Interviewer: The target is the tail assembly chaperone: MADIRFETGLVDYDINGRATVRFNPTDSVFIERMFRAFDALDRKQEDYQAEIDRLSDNREVFEIARARDAEMRAMVDEALGAPVCDAVFGGMNVYAVADGLPVWCNLMLAIFDLIDTTFAAEQKKTNPRIAKYTAKYQRK

The starting nanobody, numbered sequentially along its chain, is: QLQLVESGGGLVQAGGSLRLSCTASGSTLSMGWFRQGPGKEREFVAYISSDGDSTYYADSVKGRFTISRDNAKNTLYLQMNSLKSEDTAVYYCAAAGVDDYYEVVWGKGTRVTVSS

The predicted pose of the binder on its target:
């Protein structure tokens, strides 16, 4: 039995010691999914803020926060392909604030920072193996 | 250790229905259904909050699938109606346990095949 082996760049990432997700941070399919998820979450954050700003009844605010928290968690888990939010946030409402931002946003920005850092690191690498084949495929 | 066991998969004709079940060995927070079609990456299907009051669906299944749970039986359900050939996949339930680690656990999956 013969095999062909190579690196795919898929890596297991640990999120705050609570959850593991597996992806290649330079994969455009993954990156696009993360950007689409962030845009949708950001719109939901704006809708949430507008909705609670119109209310004077604290009971309604708590009910809205609970319902919208579940929606946000589902959207994050959908984007990451795993039930990350329960593991990472537990019972904390994802609209809760840390370091000046909602905690759902801190998670997403950490992933974007990883994407940027990985691209920067990969751009510094060279792989001389390609030169052998590049000359072959460049025709005049 | 939390364990999840799916059941209810099978062969069904397009337009048909199936009901999947997932029994948990202990208490969970929210729960979800995911699926992996032939040659595809695993994708999200549906989510339900711990109390069962909030649900969320992938656009591809919205209006056709219904997620529910019975916390007294530690059981998660997925009612799948108006099935299409693209719904053919192995369906997985997933949850984080409520013990010290909130560790993510996946079931072994149940196969659903939708024939034309």
């Amino acid at each position: 039995m013969a095999d062909i082996r190579f690196e795919t760049g898929l890596v297991d990432y640990d999120i705050n010691g609570r959850a593991t997700v597996r992806f290649n941070p330079t994969d455009s399919v993954f990156i696009e999914r993360m950007f689409r998820a962030f845009d949708a979450l950001d719109r939901k954050q704006e809708d949430y803020q507008a909705e609670i700003d119109r209310l004077s009844d604290n009971r309604e605010v708590f009910e809205i926060a609970r319902a919208r928290d579940a929606e946000m968690r589902a959207m994050v888990d959908e984007a990451l392909g795993a039930p990350v939010c329960d593991a990472v946030f537990g019972g904390m409402n994802v609209y809760a604030v840390a370091d000046g931002l909602p905690v759902w946003c801190n998670l997403m920005l950490a992933i974007f920072d990883l994407i940027d850092t990985t691209f920067a690191a990969e751009q510094k690498k060279t792989n001389p193996r390609i030169a052998k084949y590049t000359a072959k495929y460049q025709r005049k | 250790q939390l364990q999840l066991v799916e059941s209810g998969g099978g062969l069904v004709q397009a337009g048909g229905s199936l009901r999947l079940s997932c029994t948990a060995s202990g208490s969970t927070l929210s729960m979800g259904w995911f699926r992996q079609g032939p040659g595809k990456e695993r994708e999200f299907v549906a989510y339900i909050s711990s109390d069962g009051d909030s649900t969320y669906y992938a656009d591809s299944v919205k209006g056709r699938f219904t997620i529910s749970r019975d916390n007294a039986k530690n059981t998660l359900y997925l009612q799948m109606n108006s099935l299409k050939s693209e719904d053919t996949a192995v369906y997985y339930c997933a949850a984080a346990g409520v013990d010290d680690y909130y560790e993510v656990v996946w079931g072994k999956g149940t196969r659903v095949t939708v024939s034309s």

Designer: All structures and outcomes here come from computation, and none is measured by experiment.

Interviewer: The first step is L to G at position 29 of the binder, where leucine rests against target D86 and G90. What happens?

Designer: It is predicted to diminish binding greatly, and no reliable bound arrangement emerges. A substantial side chain probably supports this loop, whereas glycine leaves it more flexible.

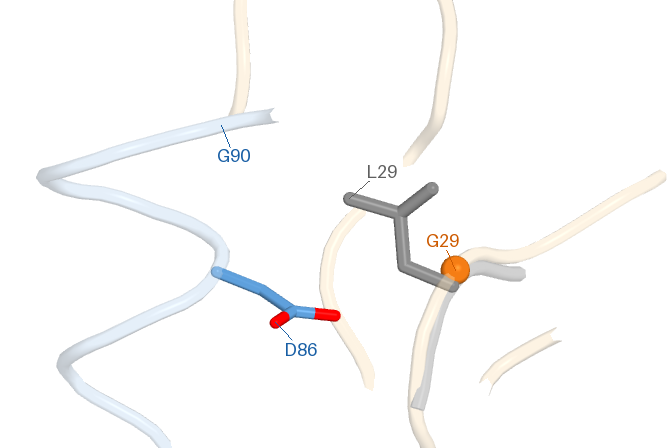
L to G at binder position 29, with the old side chain gray, the new residue orange, and target D86 and G90 blue. In every panel, a dashed line is a polar contact in that particular model; the discussion ignores those that don't recur across predictions.

Interviewer: What about L to Y at position 29 with S to G at position 50, whose serine makes no lasting contact?

Designer: Predicted binding is essentially unchanged, so the start remains the incumbent. The tyrosine only grazes target D86, suggesting that bulk here may matter more than leucine's exact contacts.

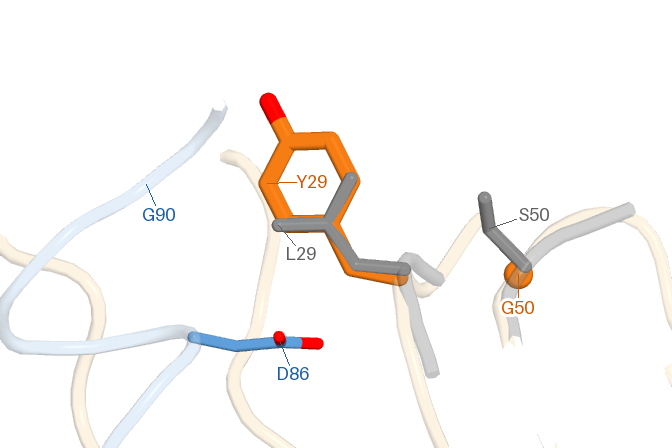
L to Y at position 29 and S to G at position 50, with target D86 and G90.

Interviewer: Binder Y56 lies against target E71, A74 and M75 and hydrogen-bonds to E78. How does Y to M at position 56 fare?

Designer: The swap is predicted to diminish binding sharply, leaving the binder's placement uncertain. Methionine lacks the ring and hydroxyl that likely suit this helical surface.

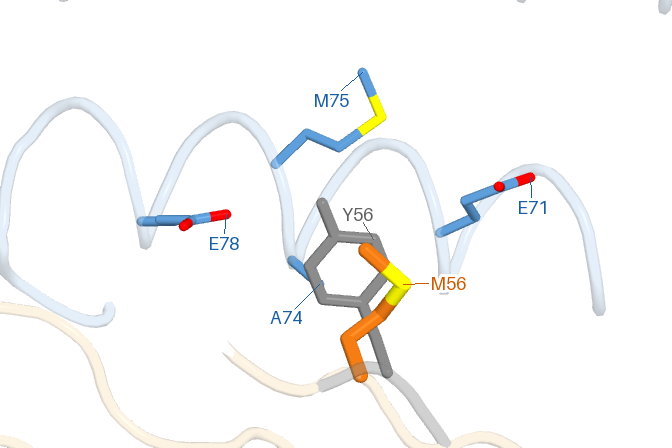
Y to M at position 56, with target E71, A74, M75 and E78.

Interviewer: Take S to G at position 30 with V to W at position 104. The serine hydrogen-bonds to target D86, and the valine touches target P83 and A87.

Designer: Together they are expected to diminish binding greatly, with no dependable complex. Tryptophan may crowd the valine's spot, but this step cannot separate the swaps.

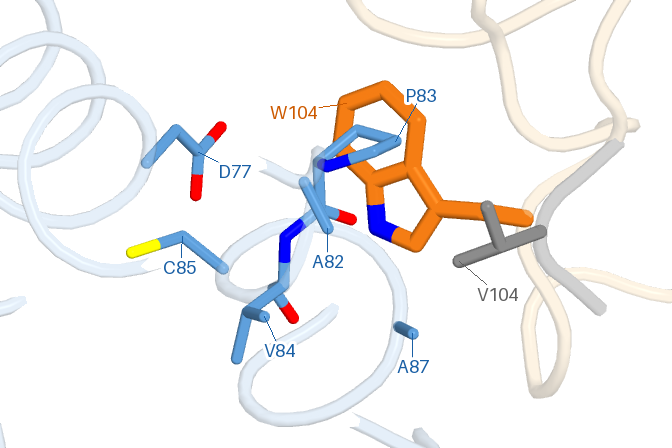
V to W at position 104, overlaid on the incumbent's pose, with target A82, P83 and A87.

Interviewer: And S to D at position 49, where serine just brushes target A70?

Designer: That is predicted to diminish binding, and the new contacts are unresolved. Perhaps a negative charge is unwelcome near a helix bearing target E71, D77 and E78.

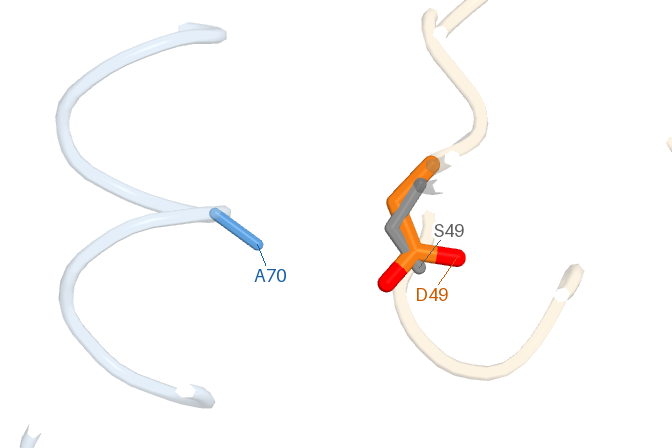
S to D at position 49, with target A70.

Interviewer: Suppose L to Y at position 29 joins D to E at position 100. The leucine meets target D86 and G90, while the aspartate hardly reaches target R18.

Designer: Modelled binding holds about level, and the incumbent stays. Tyrosine leans on target D86, again seeming an adequate substitute, and the longer glutamate still only skims R18.

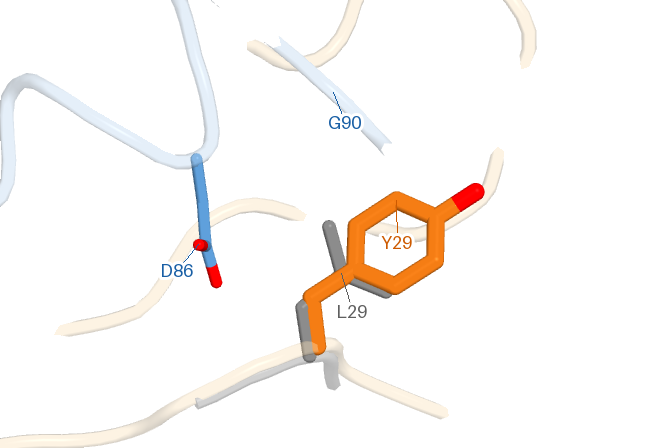
L to Y at position 29, with target D86 and G90.

Interviewer: What of S to G at position 50 with Y to F at position 102? The serine has no stable partner, and the tyrosine touches target A87.

Designer: The pair is predicted to diminish binding greatly, and no clear pose results. Since an earlier variant tolerates this glycine, I suspect the missing hydroxyl, though the contacts don't explain its importance.

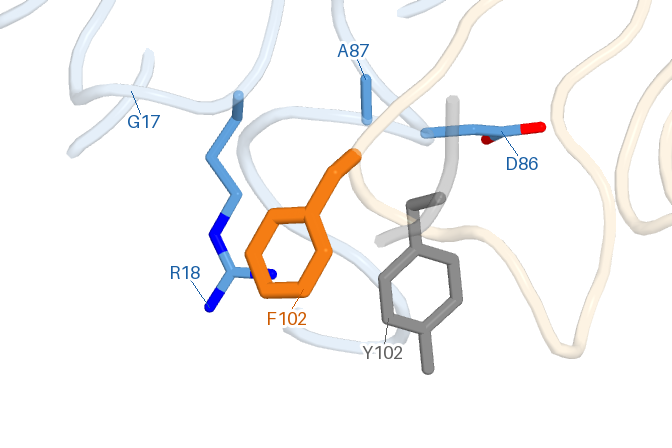
Y to F at position 102, overlaid on the incumbent's pose, with target R18, D86 and A87.

Interviewer: Next are S to W at position 54 and V to M at position 104. The serine grazes target A67 and A70, and the valine sits against target P83 and A87.

Designer: They are predicted to diminish binding severely. The binder has no trustworthy placement, and either larger side chain could be obstructing a close fit.

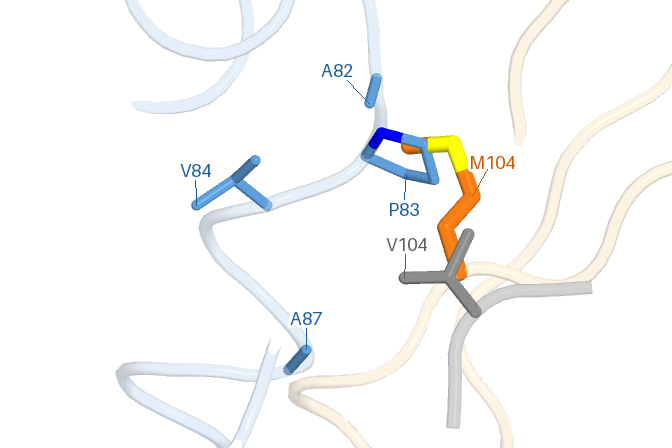
V to M at position 104, overlaid on the incumbent's pose, with target P83 and A87.

Interviewer: How about A to T at position 96 with Y to D at position 101? The old residues scarcely touch target D86 and R18, respectively.

Designer: This step is predicted to boost binding and becomes the incumbent. Threonine now presses against target D86, while aspartate only brushes R18. Added packing or attraction to the positive arginine could be responsible.

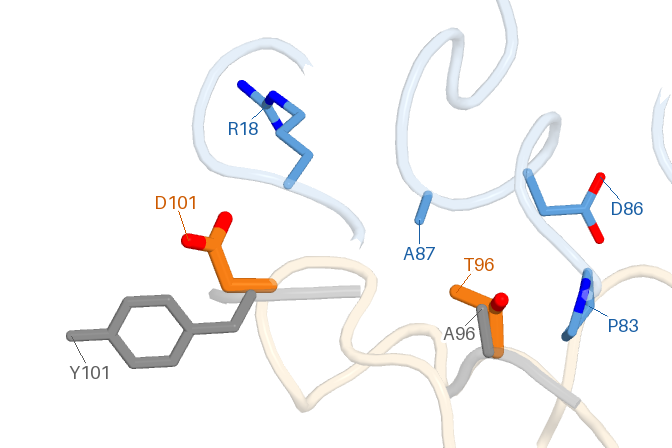
A to T at position 96 and Y to D at position 101, with target R18 and D86.

Interviewer: In this incumbent, binder L29 contacts target D86, and binder Y47 covers target A70 and A74. What follows from L to H at position 29 with Y to W at position 47?

Designer: They are expected to diminish binding greatly, without a credible pose. Histidine may be too polar, or tryptophan too broad to lie against the helix.

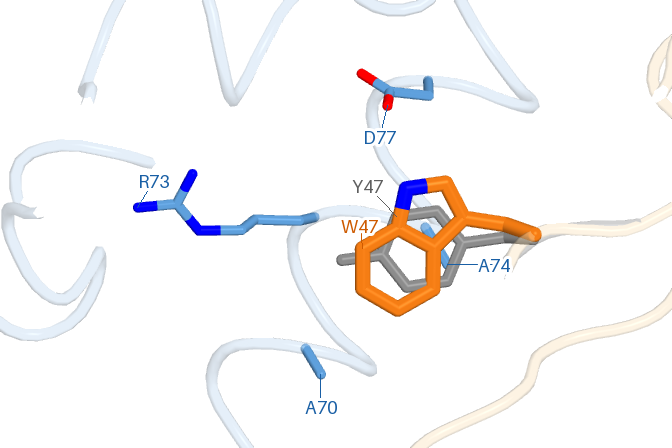
Y to W at position 47, overlaid on the incumbent's pose, with target A70 and A74.

Interviewer: Consider S to V at position 30 with Y to W at position 102. The serine hydrogen-bonds to target D86, and the tyrosine now rests on target G90.

Designer: Predicted binding diminishes steeply, and the interface is undefined. Valine replaces a hydroxyl with branched bulk and tryptophan enlarges the ring, so either might disturb the fit.

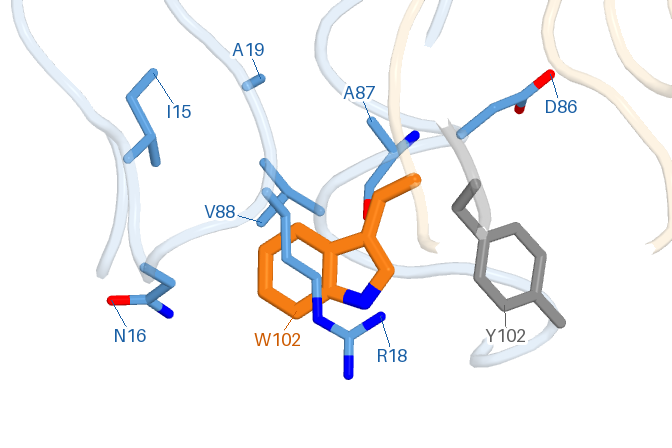
Y to W at position 102, overlaid on the incumbent's pose, with target R18, D86 and A87.

Interviewer: And L to G at position 29 with Y to R at position 102, replacing residues that touch target D86 and G90, respectively?

Designer: These are predicted to diminish binding greatly, with no settled arrangement. Glycine alone could account for that, as in the first step, though arginine might also repel target R18.

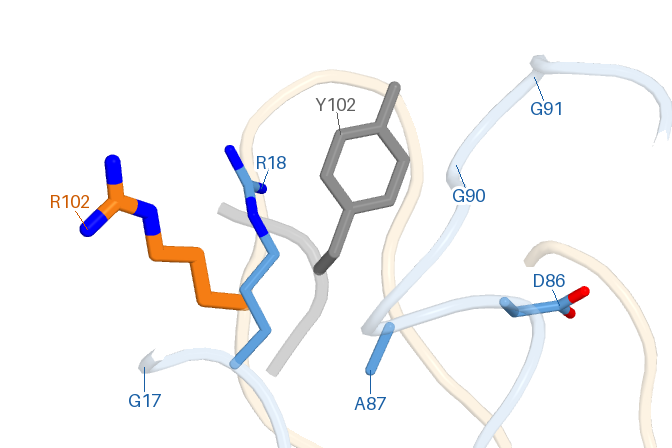
Y to R at position 102, overlaid on the incumbent's pose, with target R18, D86 and G90.

Interviewer: Now take Y to W at position 47 and Y to D at position 56. The first tyrosine covers target A70 and A74. The second meets target A74, M75 and E78, hydrogen-bonding to E78.

Designer: The combination is computed to diminish binding heavily, and the contacts cannot be assigned. Aspartate removes a ring and probably repels target E78. The tryptophan's share is unknown.

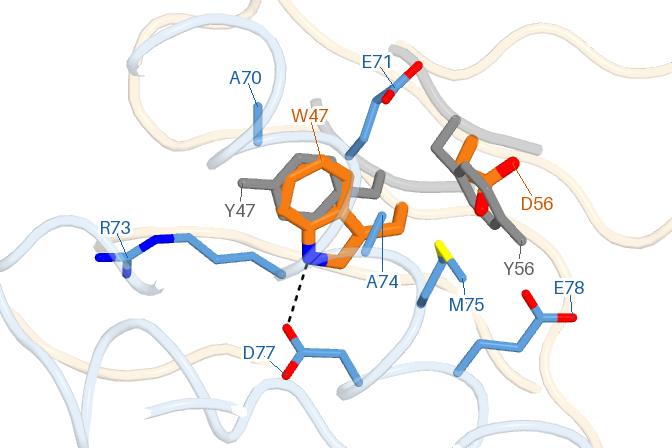
Y to W at position 47 and Y to D at position 56, with target A70, A74, M75 and E78.

Interviewer: What does Y to D at position 102 do alone, given the tyrosine's contact with target G90?

Designer: It is predicted to diminish binding greatly. Aspartate merely skims target R18, and binder T96 loses its packing against target D86. The tyrosine may therefore help seat the surrounding loop.

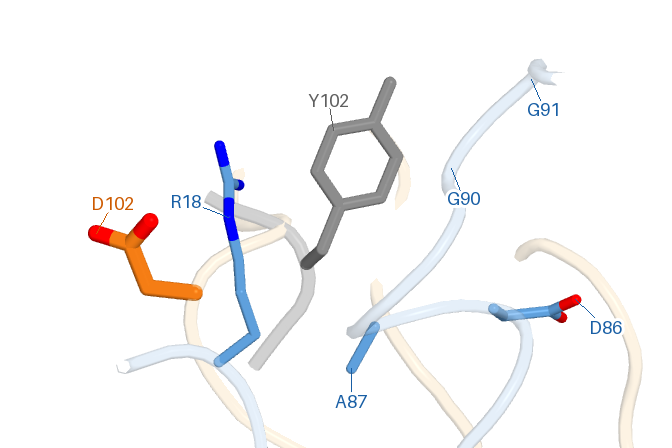
Y to D at position 102, with target R18, D86 and G90.

Interviewer: And S to G at position 30 alone? The serine hydrogen-bonds to target D86 through backbone and side chain.

Designer: The swap is predicted to boost binding and is carried forward. The backbone bond survives, binder L29 regains target G90, and binder Y47 now touches and hydrogen-bonds to target D86. Glycine seemingly makes room for a closer fit, which makes tryptophan at position 104 the likelier problem in their earlier pairing.

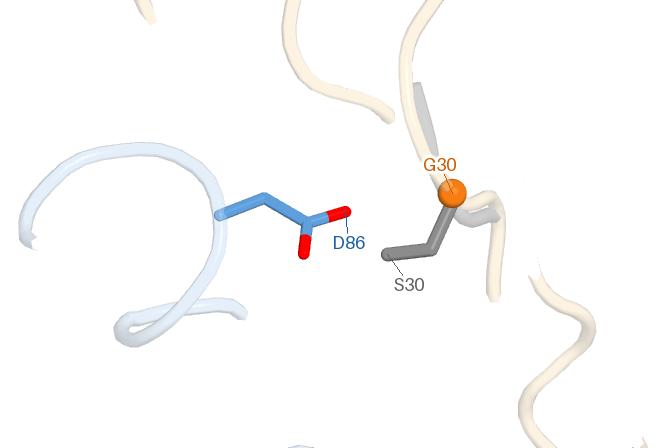
S to G at position 30, with target D86.

Interviewer: Then come L to G at position 29 and G to S at position 30. The leucine touches target D86 and G90, and the glycine has that backbone bond.

Designer: They are expected to diminish binding sharply, leaving no reliable pose. This undoes the previous gain and strips away the leucine, so both probably contribute.

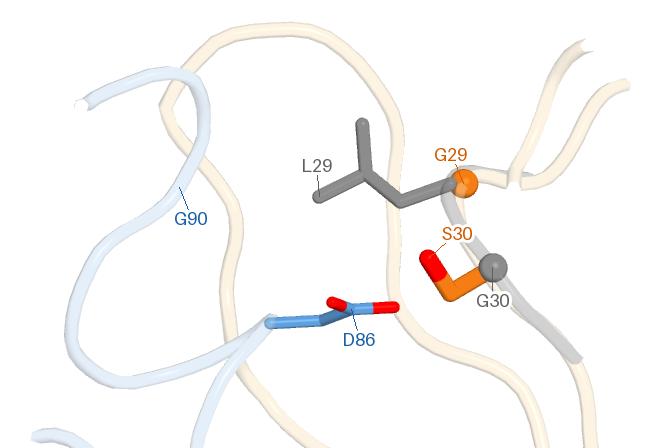
L to G at position 29 and G to S at position 30, overlaid on the incumbent's pose, with target D86 and G90.

Interviewer: What about D to G at position 53 with T to A at position 96? The aspartate has no persistent contact, and the threonine lies against target D86 and A87.

Designer: This is predicted to boost binding, giving a new incumbent. Glycine finds no steady partner, and alanine keeps target D86. Binder D101 gains a salt bridge to target R18, binder F44 reaches target D77, and target A87 trades binder Y102 for V104. Smaller residues may let the interface resettle, but neither swap can be credited alone.

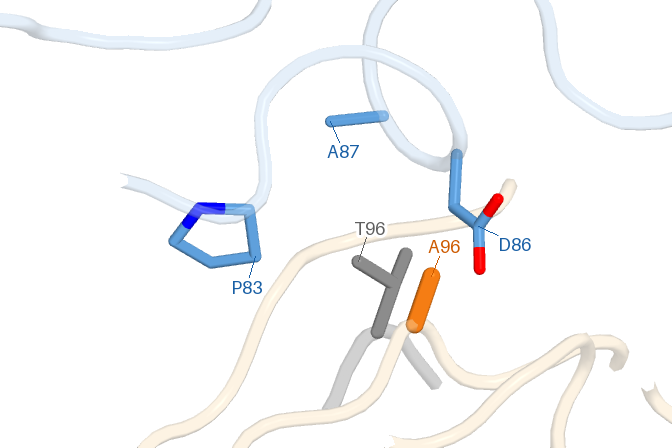
T to A at position 96, with target P83, D86 and A87.

Interviewer: Which design is best overall?

Designer: This incumbent, whose G30, G53 and D101 together are predicted to boost binding greatly over the start: QLQLVESGGGLVQAGGSLRLSCTASGSTLGMGWFRQGPGKEREFVAYISSDGGSTYYADSVKGRFTISRDNAKNTLYLQMNSLKSEDTAVYYCAAAGVDDDYEVVWGKGTRVTVSS

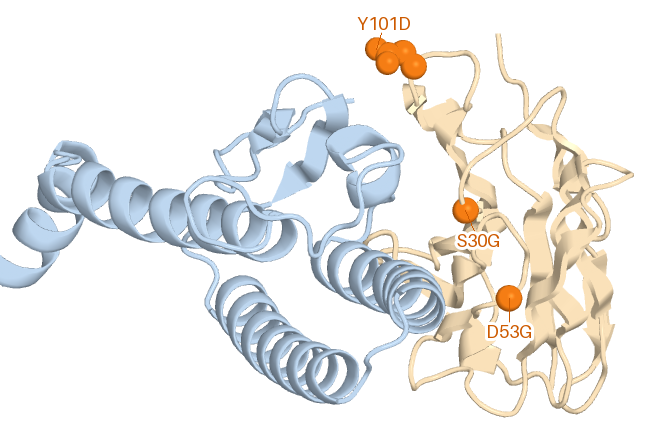
The final complex, with the target pale blue, the binder pale orange and side chains differing from the start as orange spheres.

Interviewer: What does this target want from a binder?

Designer: The predictions favor tyrosines at binder positions 47 and 56, laying rings along the target helix from A70 to E78 and hydrogen-bonding to target D86 and E78, respectively. Binder F44 joins that helix, while binder F34, A94, V104 and W106 form a nonpolar patch around target P83, though only V104 among these is varied.

Near target D86 and G90, they favor a sizeable residue such as leucine at binder position 29, glycine at 30 and tyrosine at 102. Aspartate at 101 complements target R18. They argue against glycine at binder position 29, aspartate at 49 and replacing tyrosine at 56 or 102. Larger residues at 47 and 104 also look unfavorable, but that evidence comes only from paired swaps.